The target is a bifunctional nuclease family protein from a Dehalococcoidia bacterium: MVEMVVEGVGTTLEGTGYVVTLREKGGHARFPIAVGFAEARAIKTALRRDPWPQPHDLILALLKNFDAVLTQVEIRTLAGGVCQAYLCIYWKGRWLEVGCRPSDGIALALRSGCPIMAAEDVLAKAGWVLSCIGSARPAPPADDESLALFREFINSLNLDEPDRPARP

The starting design is an 83-residue minibinder: SPDEERRRRLLRQLLVVVEEDDDDPDNFTVQLFHPPVKSKKAAERLEELRMRIYNLIKEKGRKGALEDVEEVKKEAAEVPLNQ

The predicted pose of the binder on its target:
């Protein structure tokens, strides 16, 4: 597990997709996560410490009222190269894990001040977008032949190879 | 041809992300996401490409730079990723 910081929220050049950038703390490796508008807004408002409440504030208030502590958020790769977040919660002397979208895990971590951790296999795929559970996907770069359809681009990846970089 | 297939894979794997300041759209950053590169020479070429994209957007705006950035991305397809 490697600690990450949220570097920022940006858009694709066309302005049609939203991307959250995570960076390895004390390093240079960057990991983009495609997200939707609402997810990007929830993360950006947390970064700016905007007082307008989001559903993530309610979740943390519930945890607090049940004496549950969010200790860290972990981003892991699932089978097929999809990434998911896990909320690591200490409650009544037990360690619990709750799966969620990476965008929600990030939004919660930013509001609670807990670390964001990434599995090393997530970082090994740095440099291109991994599919995330419940996240919007960015449009792929245009093929230089201009005949590639979005579906064809995604489905043209070799299924006999691991989808480690979503790009090969 | 293997070289052309490799270039097409690179083009499909490049992601250009722009982050603008909420108060000043002329204050922005550009990130270029690409597959891992092993060569310092390839990393320097990709950093030069990122700066060219930044300058195109600064000069022409995001919409005005779209076609020029596609030409820059085609040049990125010639960057050897495993060199």
């Amino acid at each position: 597990m490697v600690e990450m910081v949220v570097e920022g929220v940006g858009t694709t050049l066309e302005g049609t997709g939203y991307v959250v950038t995570l960076r390895e703390k004390g390093g240079h490796a960057r990991f983009p996560i495609a997200v939707g508008f609402a997810e990007a807004r929830a993360i950006k408002t947390a970064l700016r410490r905007d007082p307008w409440p989001q559903p993530h504030d309610l979740i943390l208030a519930l945890l607090k009222n049940f004496d549950a502590v969010l200790t860290q958020v972990e981003i892991r790769t699932l089978a097929g190269g999809v990434c998911q977040a896990y909320l690591c919660i200490y409650w009544k002397g037990r360690w619990l894990e709750v799966g969620c979208r990476p965008s929600d895990g990030i939004a919660l971590a930013l509001r609670s001040g807990c670390p964001i951790m990434a599995a090393e296999d997530v970082l090994a795929k740095a440099g291109w977008v991994l599919s995330c559970i419940g996240s919007a996907r960015p449009a792929p770069p245009a093929d230089d032949e201009s005949l590639a359809l979005f579906r064809e681009f995604i489905n043209s990846l070799n299924l006999d190879e691991p989808d480690r970089p979503a790009r090969p | 041809s293997p070289d052309e297939e490799r270039r097409r894979r690179l083009l499909r794997q490049l992601l250009v992300v722009v982050e603008e300041d909420d108060d000043d759209p002329d204050n922005f950053t550009v990130q270029l996401f690409h597959p891992p590169v092993k060569s310092k020479k390839a990393a320097e070429r990709l950093e030069e490409l990122r700066m060219r994209i930044y300058n195109l957007i600064k000069e022409k705006g995001r919409k005005g730079a779209l076609e020029d950035v596609e030409e820059v991305k085609k040049e990125a397809a010639e960057v050897p990723l495993n060199q």

The site centres on a target strand, Gly8 to Thr12, and the following loop bearing Leu13 and Glu14. The binder's first strand pairs with this stretch, while its second and third helices gather around target Leu13. Nearby, binder Asp22 forms salt bridges with target Lys44 and Arg48, and the binder's second strand meets target Thr21 and Pro32.

Every structure and binding outcome here is computed, and none is measured in an assay.

## Mutant 1

Does p.Gln13Leu/p.Arg62Leu/p.Leu66Lys weaken or strengthen the starting design's grip? It weakens it, by prediction. In the third helix, leucine cannot make Arg62's hydrogen bonds to target Thr11 and the backbone of Thr12 and Leu13, and charged Lys66 only grazes target Leu13. These losses probably outweigh new contacts from binder Leu13 to target Ile154 and binder Lys73 to target Glu14.

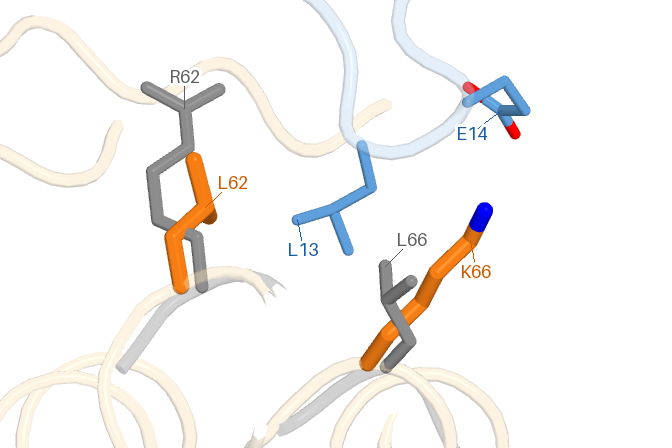
p.Arg62Leu/p.Leu66Lys near target Leu13 and Glu14, with old side chains gray, new ones orange and target residues blue. Throughout, dashed lines are the polar contacts of just the one model drawn; some don't hold up in repeat predictions, and the text doesn't count them.

## Mutant 2

Should we keep or cut p.Val18Thr? Cut it; predicted binding worsens. Threonine resembles valine in shape but is more polar. The binder shifts, losing this residue's backbone hydrogen bond to target Thr11 and Val16's packing against target Leu13, which suggests loosened strand pairing.

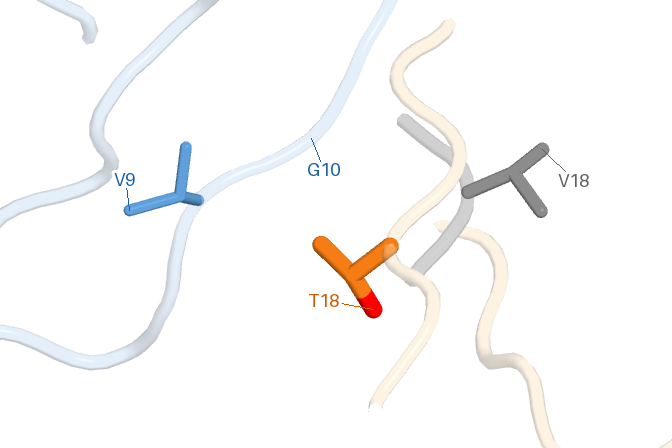
p.Val18Thr beside target Val9 and Gly10.

## Mutant 3

Does p.Gln13His/p.Pro35Arg/p.Leu66Phe hold the target as well as before? Yes, about as well in the model. Binder His13 and Arg35 merely brush the target, while the larger Phe66 covers target Glu14 as well as Leu13. Binder Leu11, Leu15 and Val18 gain packing and Arg62 loses some, without net benefit. The starting design remains the current lead.

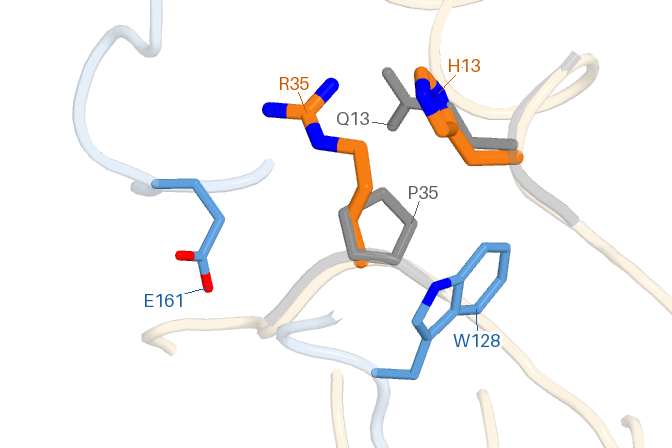
p.Pro35Arg/p.Gln13His with target Trp128 and Glu161.

## Mutant 4

Is p.Leu15Tyr/p.Asp22Tyr/p.Ile57Phe beneficial, detrimental or neutral? It is predicted to be detrimental. Binder Tyr15 gains packing on target Val129, and Phe57 still meets target Leu13. However, uncharged Tyr22 forfeits the loop's salt bridges to target Lys44 and Arg48, a plausible cause that this combination cannot isolate.

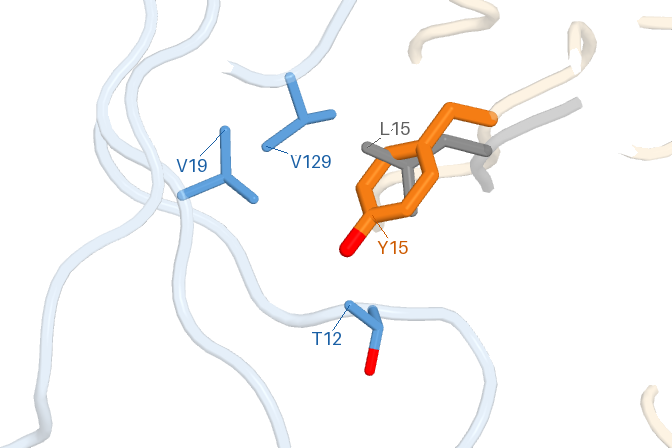
p.Leu15Tyr with target Thr12, Val19 and Val129.

## Mutant 5

Does p.Leu11Ile impair binding? No, predicted binding is left intact, and the current lead stands. Neither hydrophobic isomer makes steady contact with the target from this spot in the first helix.

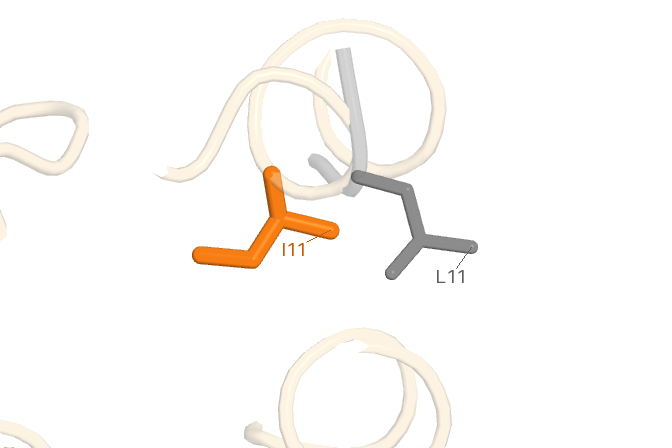
p.Leu11Ile, with no target residue close enough to draw.

## Mutant 6

Does p.Ile57Gly loosen or tighten the grip? The computed grip loosens. Removing this second-helix side chain ends its packing on target Leu13. As the binder shifts, Arg62 loses its bonds to the target backbone and Gln31 its bond to target Thr21. Glycine favors helices poorly, so the damage may extend to the binder's own structure.

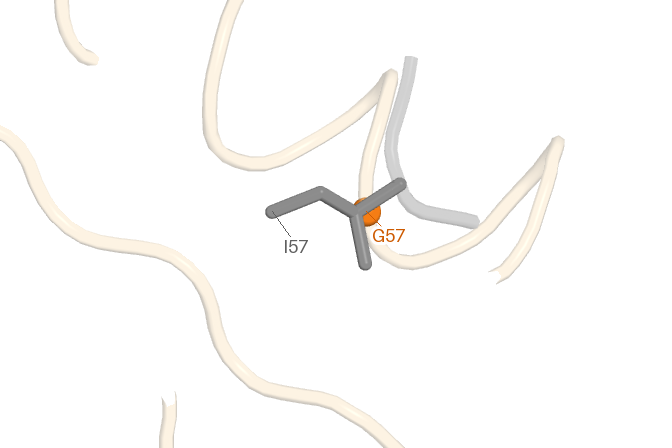
p.Ile57Gly, with no target residue within drawing range.

## Mutant 7

Is p.Arg62Tyr one to keep? No, cut it; modelled binding worsens. Tyrosine retains hydrogen bonds to the backbone of target Thr12 and Leu13 and adds one to Gly15, but loses the bond to Thr11. Arginine's flexible reach and multiple donors appear to suit this turn better than a rigid ring.

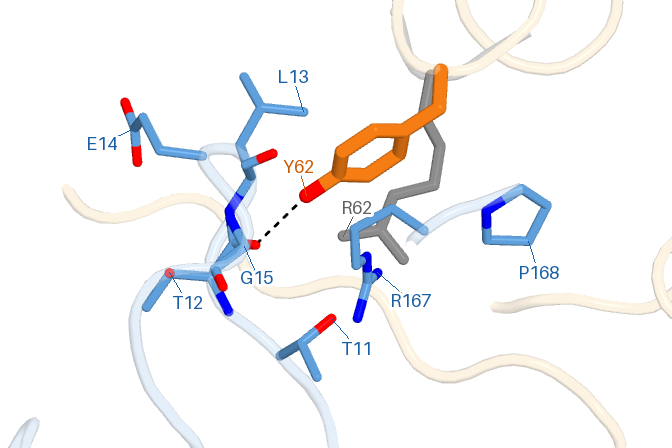
p.Arg62Tyr beside target Thr11 to Gly15, Arg167 and Pro168.

## Mutant 8

Does p.Val16Ser hold on as well as the current lead? No, it is expected to hold less well. Valine both packs against target Leu13 and pairs with its backbone, whereas serine does neither in the shifted complex. Being small, polar and less suited to strands, serine probably supports this edge poorly.

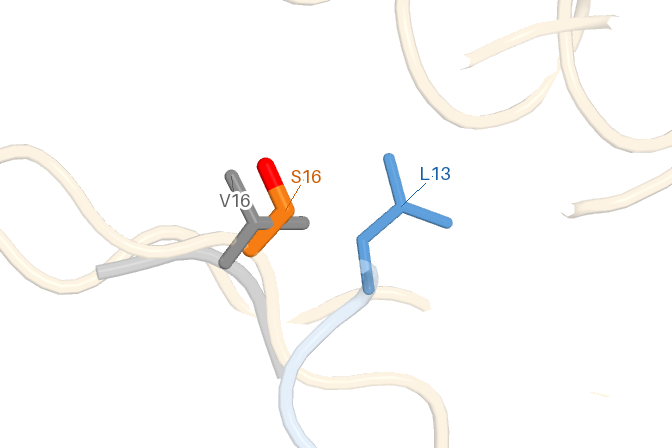
p.Val16Ser beside target Leu13.

## Mutant 9

Which label fits p.Gln13Val/p.Arg62Leu/p.Lys73Val? Detrimental, and by a large predicted margin. No reliable bound arrangement emerges, so new contacts cannot be read. Leucine again removes Arg62's hydrogen-bonding group, but the other replacements, at positions previously without steady contact, may share responsibility.

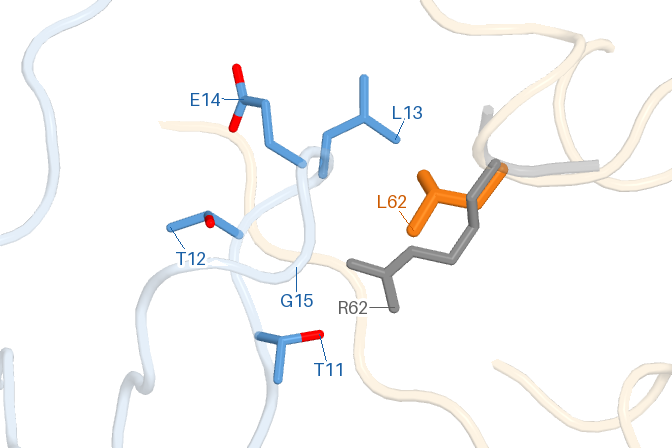
p.Arg62Leu, laid onto the earlier design's pose, near target Thr11 to Gly15.

## Mutant 10

Is binding impaired by p.Pro80Leu? No, predicted binding improves, and this mutant becomes the current lead. Neither residue steadily touches the target, and the repositioned binder actually loses Val16's contacts with target Leu13 and Gln31's bond to target Thr21. The contacts do not explain the gain; perhaps leucine suits the end of the third helix better than proline.

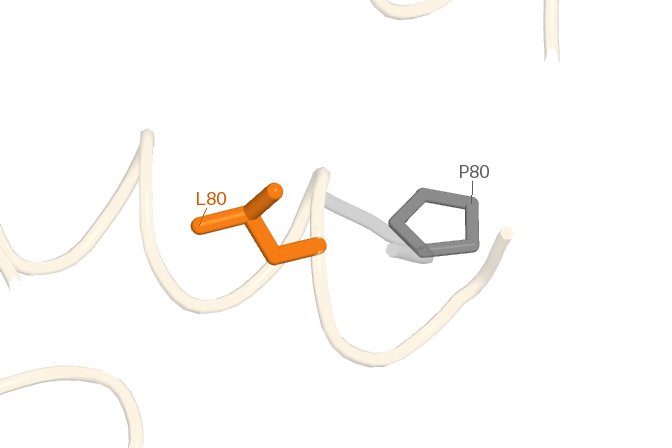
p.Pro80Leu, with no target residue near enough to show.

## Mutant 11

Does p.Phe33Tyr weaken or strengthen the current lead's grip? It is predicted to weaken it. From the second strand, Phe33 packs against target Thr21, Arg30, Pro32 and Trp128. Tyrosine hydrogen-bonds to Thr21 and meets target Phe31, but leaves Trp128. Accommodating the hydroxyl may cost more than its bond repays.

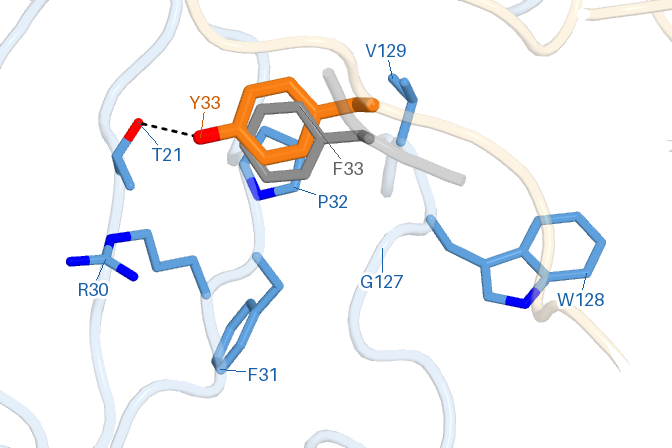
p.Phe33Tyr among target Thr21, Arg30, Phe31, Pro32 and Trp128.

## Mutant 12

What is the call on p.Val18His/p.Asp23Gln/p.Arg62Thr? Cut; computed binding worsens. Binder His18 preserves the backbone bond to target Thr11, and position 23 still has no steady contact. Short Thr62 touches target Leu13 but makes none of arginine's hydrogen bonds, making it the likeliest cause.

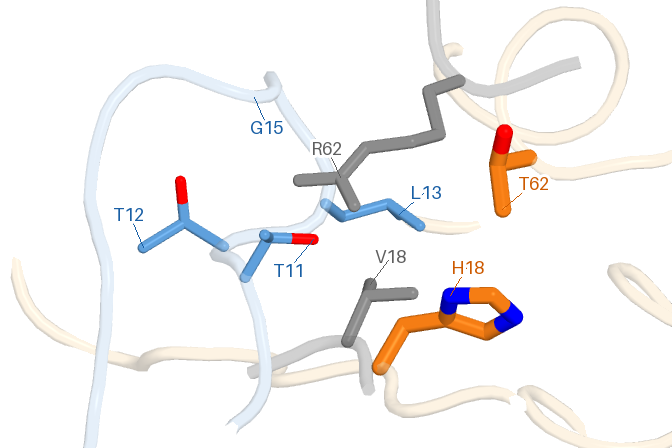
p.Arg62Thr/p.Val18His near target Thr11, Thr12, Leu13 and Gly15.

## Mutant 13

Does p.Val18Tyr still hold the target as well? Yes, the prediction is essentially level, so the current lead stays. Unlike threonine earlier, tyrosine preserves the backbone bond to target Thr11, and it adds packing on target Leu13. Strand pairing seems to matter more here than side-chain size.

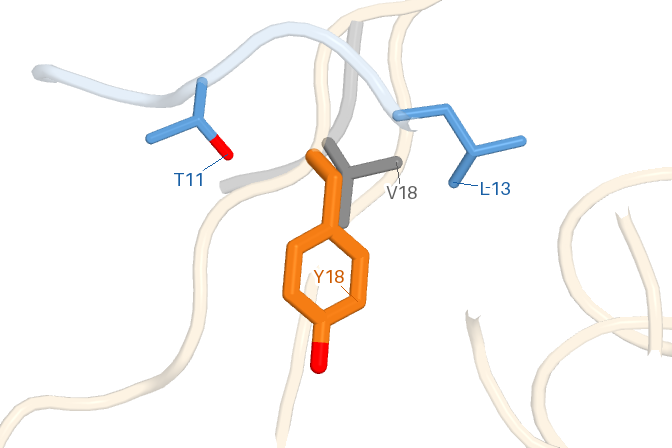
p.Val18Tyr beside target Thr11 and Leu13.

## Mutant 14

Does p.Val69Ala count as beneficial, detrimental or neutral? Beneficial, by prediction, and it joins p.Pro80Leu in the current lead. Alanine still packs on target Leu13 from the third helix. Binder Ile57 and Arg62 stop packing on that leucine, while Val16 regains both packing and backbone pairing with it. The smaller, helix-friendly residue may let the target loop settle against the binder's strand.

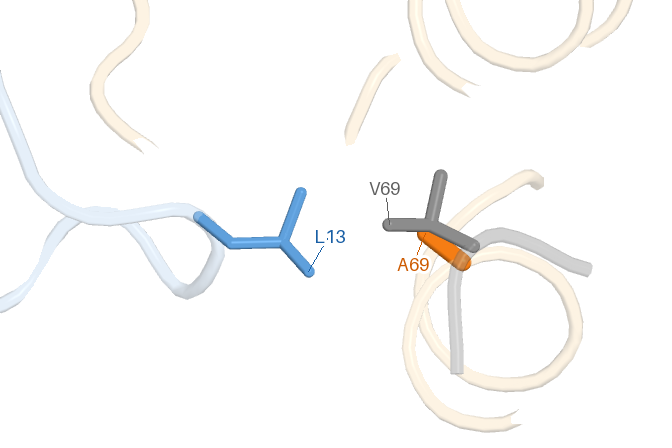
p.Val69Ala against target Leu13.

## Mutant 15

Does p.Val16Ile/p.Val18Ile/p.Glu19Tyr impair binding? Yes, in the model it does. Both isoleucines keep their backbone bonds and pack on target Leu13, while binder Tyr19 adds contact with target Gly10 and a hydrogen bond to Thr21. Binder Ile57 returns to target Leu13 as Ala69 leaves it. Crowding is possible, but these contacts offer no clear explanation.

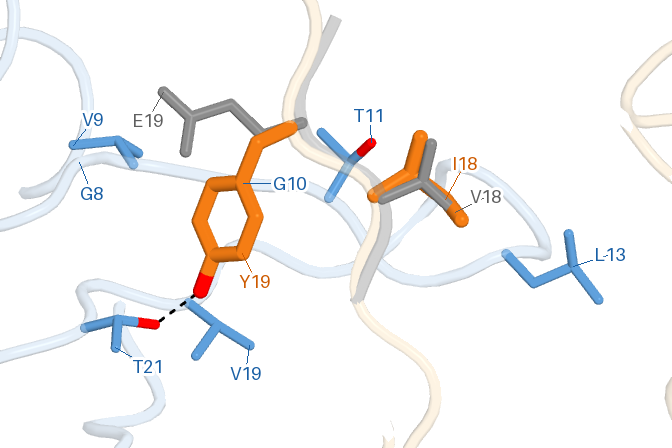
p.Glu19Tyr/p.Val18Ile with target Gly8 to Thr11, Leu13, Val19 and Thr21.

## Mutant 16

Does p.Leu15Lys/p.Val17Thr/p.Glu19Arg weaken or strengthen the hold? It weakens the predicted hold severely. Binder Lys15 abandons leucine's hydrophobic patch of target Val19, Pro32 and Val129. Binder Thr17 keeps target Val19 but loses Gly10, and Arg19 reverses a charge while lying along target Gly8 to Gly10. Lost nonpolar packing is a likely contributor, though no replacement is tested alone.

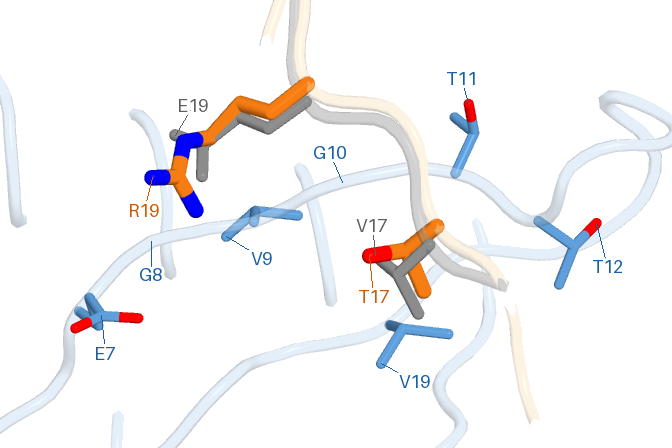
p.Glu19Arg/p.Val17Thr along target Glu7 to Thr12 and Val19.

## Mutant 17

Do we keep or cut p.Glu19Asp/p.Glu67Ala/p.Glu70Ile? Keep; predicted binding improves, and all three replacements enter the current lead. Binder Asp19 packs on target Gly10 instead of Gly8 and Val9, while position 67 remains without steady contact. Ile70 only skims the target but removes a negative charge beside target Glu14, which now forms a salt bridge with binder Lys73. Reduced repulsion may outweigh the loss of Arg62's bond to target Leu13, though credit cannot be assigned separately.

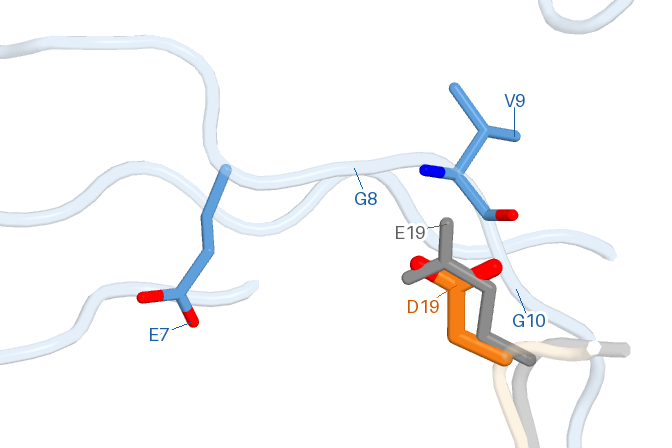
p.Glu19Asp beside target Glu7 to Gly10.

## What this target wants

The best design overall carries p.Glu19Asp/p.Glu67Ala/p.Val69Ala/p.Glu70Ile/p.Pro80Leu. It is predicted to bind far better than the start, with a confidently modelled interface.

Its sequence is: SPDEERRRRLLRQLLVVVDEDDDDPDNFTVQLFHPPVKSKKAAERLEELRMRIYNLIKEKGRKGALADAIEVKKEAAEVLLNQ

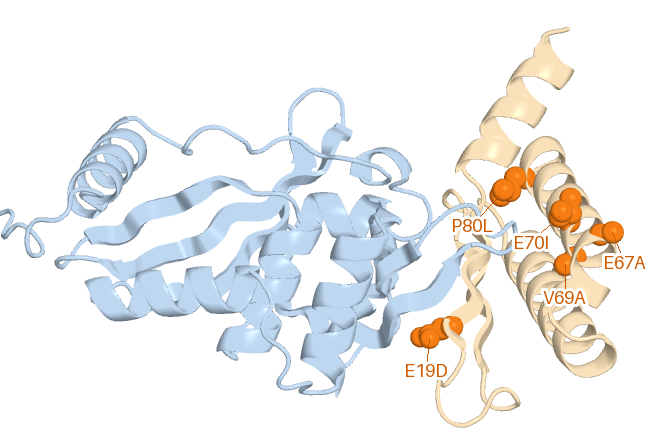
The final complex, with the target pale blue, the binder pale orange and side chains changed from the start as orange spheres.

The predictions favor a binder strand whose Val16 and Val18 pair with the backbone of target Leu13 and Thr11; position 18 also tolerates tyrosine. They favor nonpolar Leu15 and Val17 against target Val19, and an unmodified Phe33 ring over target Thr21, Arg30 and Pro32. Around target Leu13, the preferred binder keeps Leu66 and a small Ala69, with Ile57 retained, perhaps for structural support. Leucine is favored over proline at binder position 80, away from the interface.

Among polar contacts, the predictions favor binder Arg62 bonding to target Thr11 and Thr12, an acidic Asp22 facing target Lys44 and Arg48, and Lys73 without a neighboring Glu70 near target Glu14. The evidence for those charge pairings comes only from combined replacements.

They disfavor replacing binder Arg62, putting serine at 16, threonine at 18 or glycine at 57, and making the strand's hydrophobic face polar. Extra bulk or an added hydrogen bond does not by itself improve predicted binding.